# Mutating a minibinder against a UPF0261 domain-containing protein

The target is a UPF0261 domain-containing protein from *Clostridium fessum*.

Target sequence: MGIPSLICPGGIDFACLSKEDFFDDEDQRGFVWHSKDYLTHTRLWESEILDITKTIVQRVNCAKGVTEIVLPLGGLRTMSRPGEFFFKPDTIKKMRVIFEENLKPEIIFKVFDVNFDDPVFADICSSEMLTLLEIGGLR

Starting binder sequence: HKSAVELNIDDTVRKKGKLEIYASGVLIDEDGKIFLLKPVEFPDNDPELEEVDPKDFSFYKFFSSFN

Computed backbone of the complex, before any changes:
């Protein structure tokens, strides 16, 4: 569908999994247990996070409508904040470079120094959505 | 009709040796009606939509529910 789209990458710096789906190197990666969901949140390696980022770029570059990606530099989920278990600021900077270098020029790319789960990020996404509606209306 | 969609890539799940990336989101139409998209594997080909009253919708509450 060719409607204007806002894409917000989050939740790709760790994986959710049950014990039967543990990585072979699960202990080396590190994980957090979430008893309510009976799942672990297991660290992904930087190379894996960057491969996912490249996949996102490939899929977004096929978009047919006006498309924008916003990257929350403050972390991709709550536990990716400074001082939290999944904090990986250098990896996020490398994600930014992948987007900047590989997105088609017609894809709008913006970064904001907030966390994906911050209320401010939700406000930013609302404002960006209104802008995309206006752009789609100009034609 | 003019509309826009927000897709939040909010979950990575490992199953049977594969990583699956999931997105959920919001569609806003030209009349300001808001539809929630149920979580789907990214990219979304056939989203399920549920219209919500804009007065009952909160972007903050929506993002918090995907923690």
């Amino acid at each position: 569908m060719g409607i204007p789209s806002l894409i917000c990458p989050g939740g790709i710096d760790f994986a959710c999994l049950s014990k039967e789906d543990f990585f072979d190197d699960e202990d080396q990666r590190g994980f957090v247990w979430h008893s309510k969901d009976y799942l672990t949140h297991t660290r992904l390696w930087e190379s894996e996070i960057l491969d996912i980022t490249k996949t996102i770029v490939q899929r977004v570059n096929c978009a047919k409508g006006v498309t924008e990606i916003v990257l929350p530099l403050g972390g991709l989920r709550t536990m990716s904040r400074p001082g939290e278990f999944f904090f990986k600021p250098d990896t996020i900077k490398k994600m930014r470079v992948i987007f900047e270098e590989n997105l088609k020029p017609e894809i709008i790319f913006k970064v904001f120094d907030v966390n994906f789960d911050d209320p401010v990020f939700a406000d930013i996404c609302s404002s960006e959505m209104l802008t995309l509606l206006e752009i789609g209306g100009l034609r | 009709h003019k509309s826009a969609v927000e897709l939040n890539i909010d979950d990575t799940v490992r199953k049977k040796g594969k990583l699956e990336i999931y997105a959920s989101g919001v569609l806003i139409d030209e009349d300001g009606k808001i539809f929630l998209l149920k979580p789907v594997e990214f990219p979304d080909n056939d989203p399920e939509l549920e219209e919500v009253d804009p007065k009952d919708f909160s972007f903050y509450k929506f993002f918090s529910s995907f923690n």

Every structure and every effect on binding described here is a computed prediction, not a measurement.

## Step 1: Phe42 to Leu, Phe59 to Tyr

Looking at the binder mutations Phe42 to Leu and Phe59 to Tyr, the predicted binding verdict is strongly unfavorable. In the starting design, our first baseline, loop residue Phe42 rests against target Ile7, Ile56 and Arg59, while helix residue Phe59 covers target Ala122 and Ser126. A smaller side chain or an added hydroxyl could disturb this packing, but the variant cannot be placed reliably enough to tell. Neither mutation is kept.

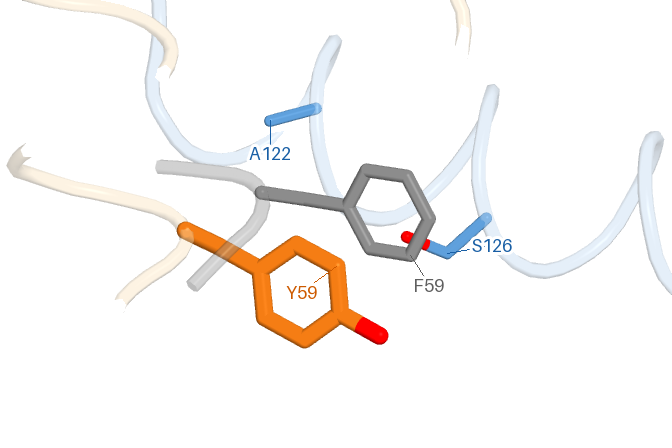
Binder Phe59 to Tyr, overlaid on the earlier pose, with the old side chain gray, the new one orange, and target Ala122 and Ser126 blue. Dashes in these pictures mark polar contacts in a single prediction; the text counts only contacts that most of the models share.

## Step 2: Leu7 to Pro, Tyr60 to Asp

Where Leu7 becomes Pro and Tyr60 becomes Asp, this binder's predicted affinity falls sharply. Binder Leu7 forms backbone hydrogen bonds with target Leu6 and Cys8, and binder Tyr60 leans on target Pro119. Proline lacks the amide hydrogen used in strand pairing, a plausible problem, although the variant has no trustworthy pose to confirm it. The baseline stands.

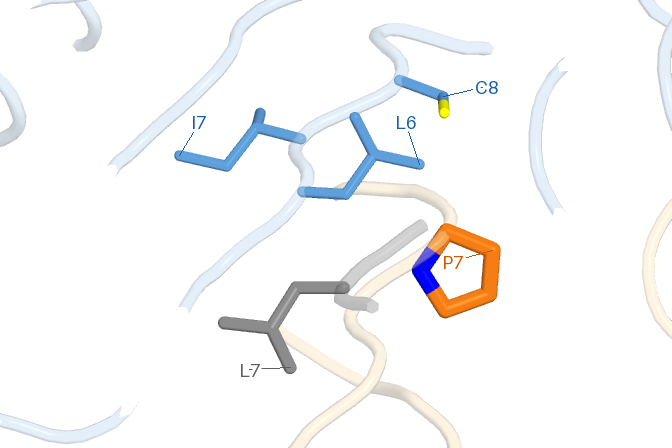
Binder Leu7 to Pro beside target Leu6, Ile7 and Cys8.

## Step 3: Arg14 to Lys, Phe63 to Met

The verdict on Arg14 to Lys with Phe63 to Met is greatly improved predicted binding. Lysine keeps arginine's contacts except a hydrogen bond to the backbone of target Phe22. Methionine retains target Ala122 and Cys125, adds target Phe116 and Phe121, and hydrogen-bonds through its backbone to target Arg77. Its flexible, nonpolar chain may suit this aromatic patch, though neither mutation is tested alone.

The binder's first strand also shifts its pairing, and Val5 replaces Ala4 against target Met129. Both mutations enter the baseline.

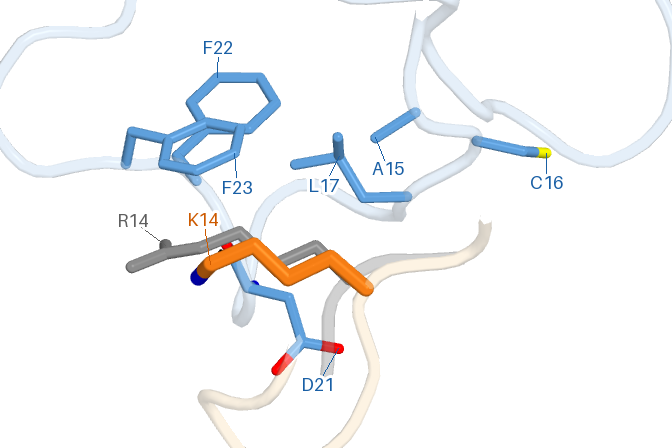
Binder Arg14 to Lys near target Cys16, Leu17, Asp21, Phe22 and Phe23.

## Step 4: Val5 to Ala, Lys14 to Arg

Looking at Val5 to Ala with Lys14 to Arg, the computed binding verdict is very unfavorable. Binder Val5 sits among target Pro4, Met129, Leu132 and Leu133, a hydrophobic patch that alanine would probably underfill. With no dependable pose, that cost cannot be separated from the return of arginine. Both are dropped.

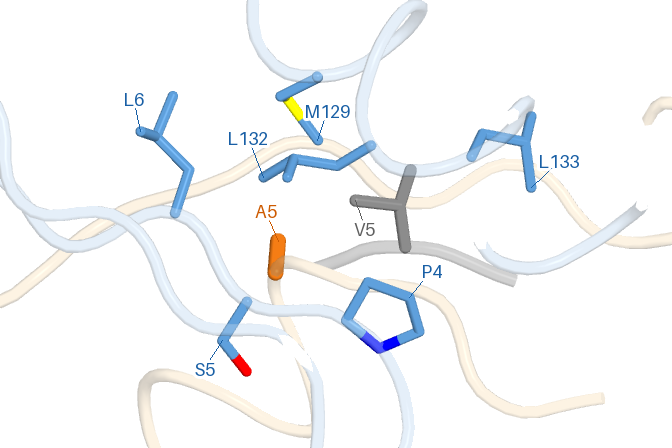
Binder Val5 to Ala, overlaid on the earlier pose, with target Pro4, Met129, Leu132 and Leu133.

## Step 5: Glu6 to Val, Asp10 to Ser, Lys14 to Ile, Leu27 to Met

Where these four mutations are made, modelled affinity drops steeply. Binder Val6 preserves its strand pairing, and Met27 remains peripheral. However, binder Ser10 loses the backbone bonds to target Cys8 and Gly10, and binder Ile14 has no amino group to donate a hydrogen bond to the backbone of target Asp21. A less securely held strand is a likely explanation. The baseline is unchanged.

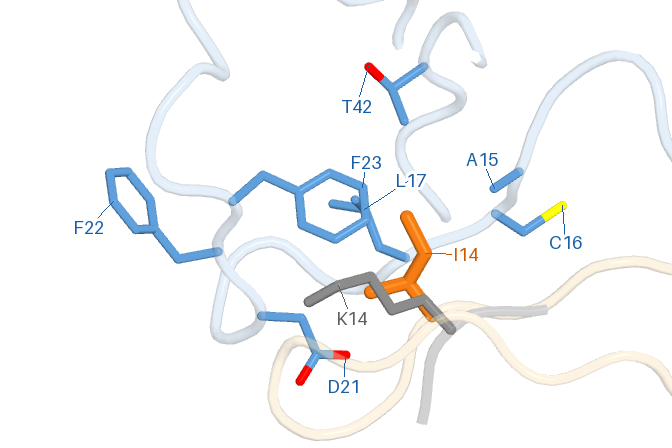
Binder Lys14 to Ile near target Ala15, Leu17, Asp21 and Phe23.

## Step 6: Leu19 to Gln, Asp29 to Thr, Phe42 to Tyr, Tyr60 to Lys

The verdict on this set is greatly reduced predicted binding. In the baseline, Leu19 meets target Leu44, Phe42 meets target Arg59, and Tyr60 lies on target Pro119 and Ala122, while Asp29 hardly reaches the target. Making three packing residues more polar may be costly, but the variant's placement is too uncertain to assign blame. None is carried forward.

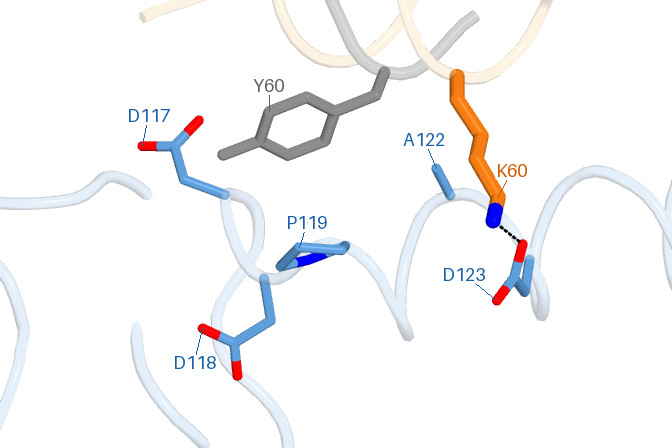
Binder Tyr60 to Lys near target Asp117, Pro119 and Ala122.

## Step 7: Ile9 to His, Val26 to Ile

Looking at Ile9 to His and Val26 to Ile, the outlook for predicted binding is strongly unfavorable. Binder Ile9 lies against target Phe116, whereas binder Val26 only grazes target Met129. Polar histidine may be a poor substitute for a nonpolar, strand-favoring residue, though no reliable pose emerges to show this. The baseline holds.

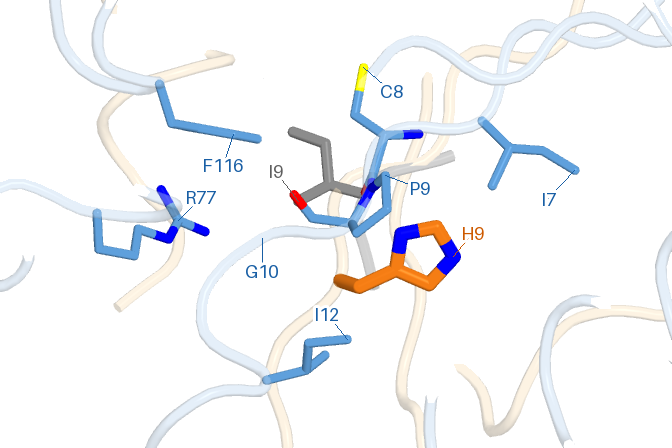
Binder Ile9 to His, overlaid on the earlier pose, with target Cys8, Arg77 and Phe116.

## Step 8: Asp11 to Tyr, Asn45 to Pro

Where Asp11 becomes Tyr and Asn45 becomes Pro, this binder's predicted affinity climbs. Position 11 trades a salt bridge with target Arg77 and a hydrogen bond to target Gly11 for packing against that glycine. Neighboring binder Asp10 gains a backbone bond to the same glycine, and binder Leu19 and Ile21 reach target Glu48 and Ile56, respectively.

Binder position 45 makes no lasting contact before or after, so any benefit from proline may come from stiffening its loop. The pair joins the baseline.

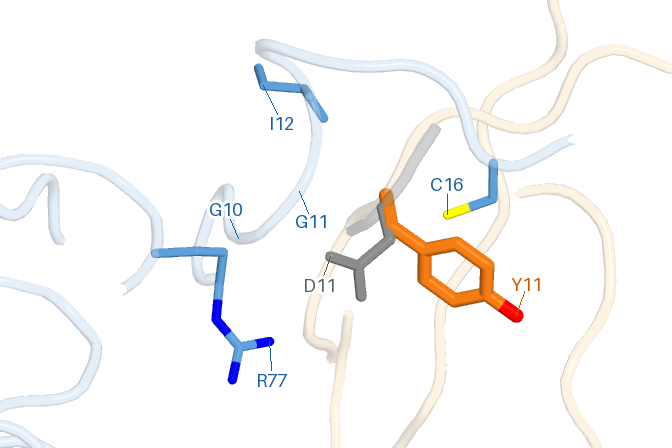
Binder Asp11 to Tyr beside target Gly10, Gly11 and Arg77.

## Step 9: Thr12 to Ile, Tyr60 to His

The verdict on Thr12 to Ile with Tyr60 to His is much weaker modelled binding. Binder Ile12 gains target Ile12 but loses target Leu44 and a backbone bond to target Gly11. Binder His60 adds contact with target Pro119 and a hydrogen bond to target Asp123. Farther away, binder Val5 cedes its hydrophobic patch to Ala4. These mixed changes do not clearly explain so large a loss, and the pair is set aside.

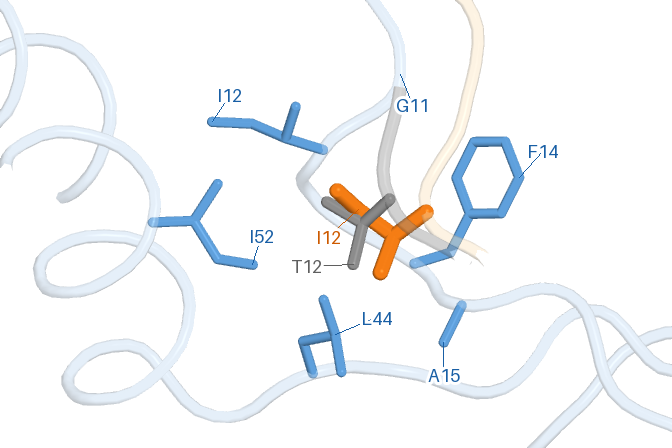
Binder Thr12 to Ile among target Ile12, Ala15, Leu44 and Ile52.

## Step 10: Leu27 to Phe, Phe59 to Asp

Looking at Leu27 to Phe and Phe59 to Asp, the predicted binding verdict is heavily unfavorable. Binder position 27 still only brushes target Ile3. Binder Phe59 spans target Ala122, Cys125, Ser126 and Met129, but aspartate holds none of them, and the pose shifts. A charge probably sits poorly on this largely nonpolar helix face. Neither mutation is kept.

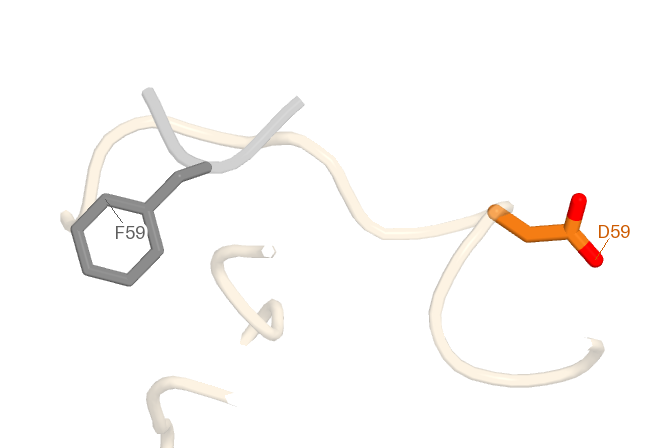
Binder Phe59 to Asp, with the old binder overlaid on the new pose and no target residue near enough to draw.

## Step 11: Ala4 to Gly, Met63 to Phe

Where Ala4 becomes Gly and Met63 becomes Phe, expected affinity slips a long way. Phenylalanine touches the same four nonpolar target residues as methionine, yet the backbone bond to target Arg77 disappears and binder Phe59 loses target Ala122 and Cys125. The rigid ring may change how the binder's helix sits. Binder position 4 makes little contact either way, though glycine could loosen its strand. The baseline stays.

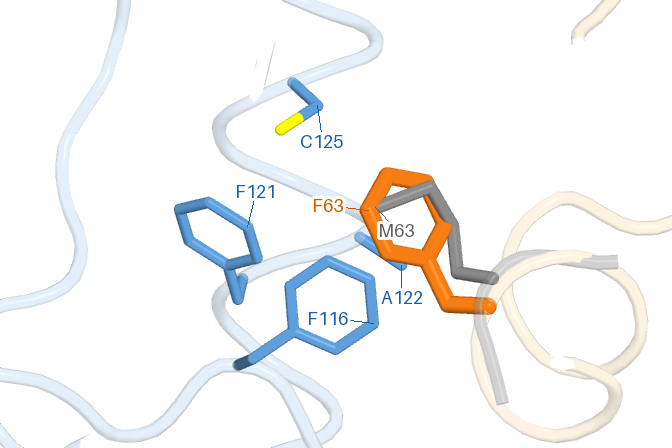
Binder Met63 to Phe against target Phe116, Phe121, Ala122 and Cys125.

## Step 12: Ile9 to Val, Glu30 to Asn, Phe42 to Leu, Met63 to Phe

The verdict on these four is sharply reduced computed binding. Binder Val9 still reaches target Phe116, and Asn30 is off the interface. Binder Leu42 loses target Ile7, Val60 and the hydrogen bond to Arg59, while binder Glu41 and Pro43 also let go of that arginine. Leucine may be too small to anchor this loop, but binder Phe63, again lacking the bond to target Arg77, could contribute. All four are discarded.

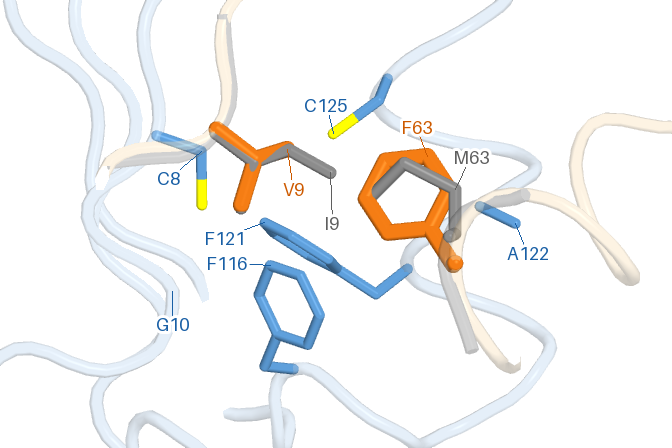
Binder Met63 to Phe and Ile9 to Val near target Cys8, Phe116, Phe121 and Cys125.

## Step 13: Leu7 to Lys, Met63 to Tyr

Looking at Leu7 to Lys and Met63 to Tyr, the modelled binding verdict is very unfavorable. Binder Leu7 nestles against target Leu6 and Met129. Lysine instead pairs through its backbone with target Leu6 and Cys8, as position 7 does in the starting design, perhaps to avoid burying its charge. Binder Tyr63 keeps the local packing but loses the bond to target Arg77. The baseline remains.

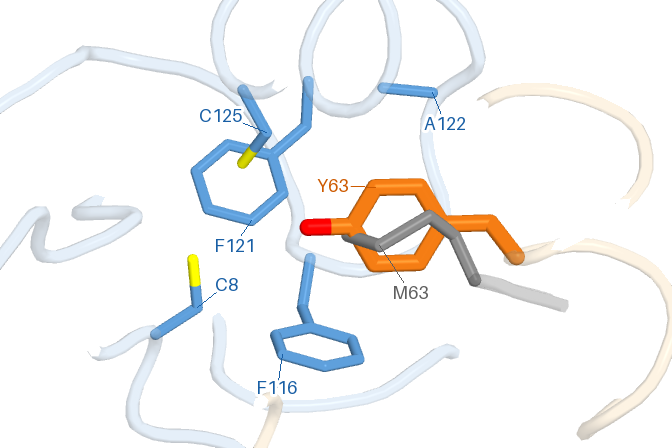
Binder Met63 to Tyr beside target Phe116, Phe121, Ala122 and Cys125.

## Step 14: Asp10 to Glu, Leu27 to Ile, Glu30 to Ile, Asn67 to Asp

Where these mutations are combined, predicted affinity falls far below the baseline. Binder positions 27, 30 and 67 have only glancing contacts to lose. Binder Glu10, however, exchanges backbone pairing with target Cys8, Gly10 and Gly11 for a bond to target Arg77, and binder Val5 leaves its patch. This suggests that the strand has slipped, although the mutation responsible is not isolated. None is retained.

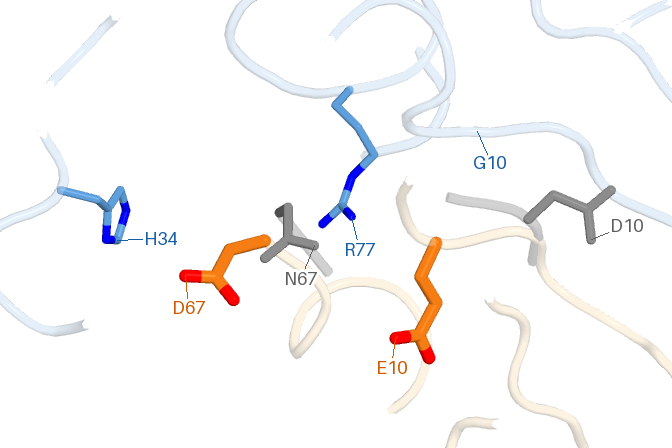
Binder Asp10 to Glu and Asn67 to Asp, with the old binder overlaid on the new pose, near target Gly10, His34 and Arg77.

## Step 15: Ile21 to Val, Met63 to His

The verdict on Ile21 to Val with Met63 to His is a large reduction in predicted binding. The shorter valine keeps target Ile52 but loses Thr55 and Ile56 on the same helix. Histidine loses target Phe116 and the bond to target Arg77, and binder Val5 is displaced again. Poorer nonpolar coverage may explain the result. Both mutations are dropped.

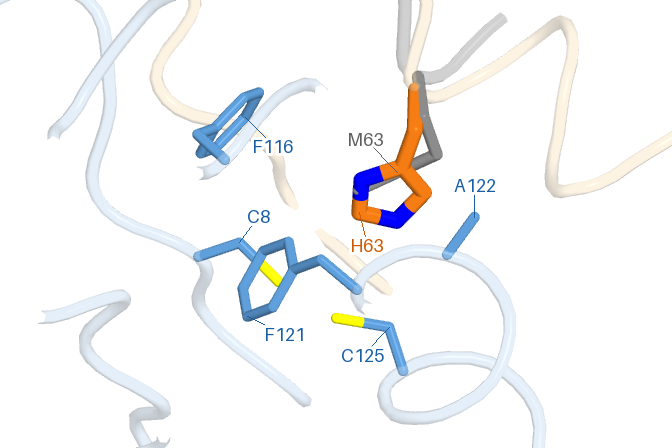
Binder Met63 to His near target Phe116, Phe121, Ala122 and Cys125.

## Step 16: Asp10 to Leu, Thr12 to Ile, Phe59 to Met, Phe66 to Leu

Looking at these four mutations, the predicted binding verdict is favorable. Binder Leu10 keeps aspartate's backbone pairing and adds packing against target Ile7 and Ile56. Binder Ile12 loses the bond to target Gly11 but touches target Ile12 as well as Ala15, Leu44 and Ile52. Binder Met59 retains only target Ala122, and binder Leu66 only its backbone bond to target Arg77.

A better hydrophobic match along the strand plausibly outweighs these losses, and all four enter the baseline. Thr12 to Ile also appears in the losing pair of step 9, a reminder that a group's outcome is no verdict on each member.

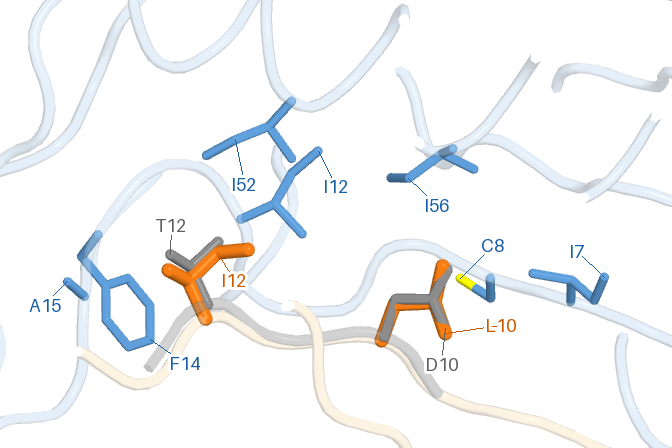
Binder Thr12 to Ile and Asp10 to Leu among target Ile7, Ile12, Ala15, Ile52 and Ile56.

## Step 17: Leu7 to Arg, Lys14 to Glu

Where Leu7 becomes Arg and Lys14 becomes Glu, computed affinity plunges. The variant has no dependable pose, so we can only reason from the baseline. Arginine would bring a charge to target Leu6 and Met129, and glutamate could not donate lysine's hydrogen bond to the backbone of target Asp21. Neither is kept.

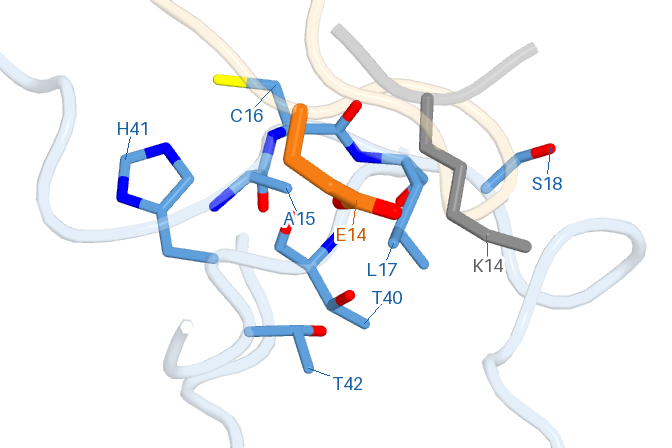
Binder Lys14 to Glu, overlaid on the earlier pose, with target Ala15, Cys16, Leu17 and His41.

## The resulting design and what this target wants

The best design is the baseline from step 16, predicted to bind far better than the start. It carries Asp10 to Leu, Asp11 to Tyr, Thr12 to Ile, Arg14 to Lys, Asn45 to Pro, Phe59 to Met, Phe63 to Met and Phe66 to Leu.

Final binder sequence: HKSAVELNILYIVKKKGKLEIYASGVLIDEDGKIFLLKPVEFPDPDPELEEVDPKDFSMYKFMSSLN

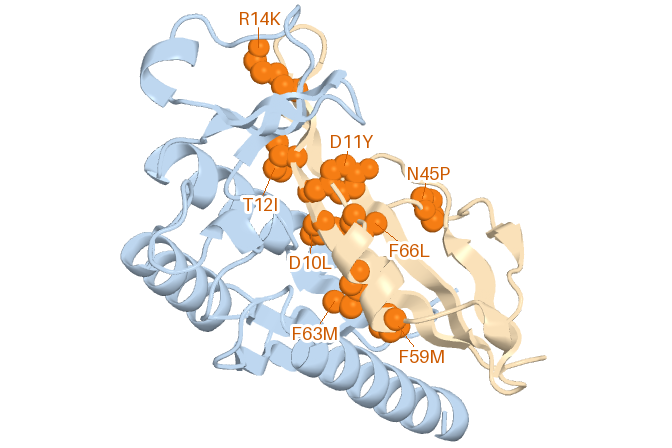
The final complex, with the target pale blue, the binder pale orange, and side chains that differ from the start as orange spheres.

The predictions favor a binder strand whose positions 6, 8, 10, 12 and 14 pair with the target's backbone, while Val5, Leu7, Ile9, Leu10 and Ile12 cover nonpolar surface and Lys14 reaches target Asp21. On the binder's helix, they favor flexible Met63 against target Phe116 and Phe121, supported by a nonpolar residue at 59 and by Tyr60. Binder Leu19, Ile21 and aromatic Phe42 supply further packing.

The predictions disfavor designs with proline or a charge at binder position 7, aspartate at 59, a ring at 63, or smaller side chains at 5, 21 and 42. Because every step changes several residues together, each single-position preference remains an inference.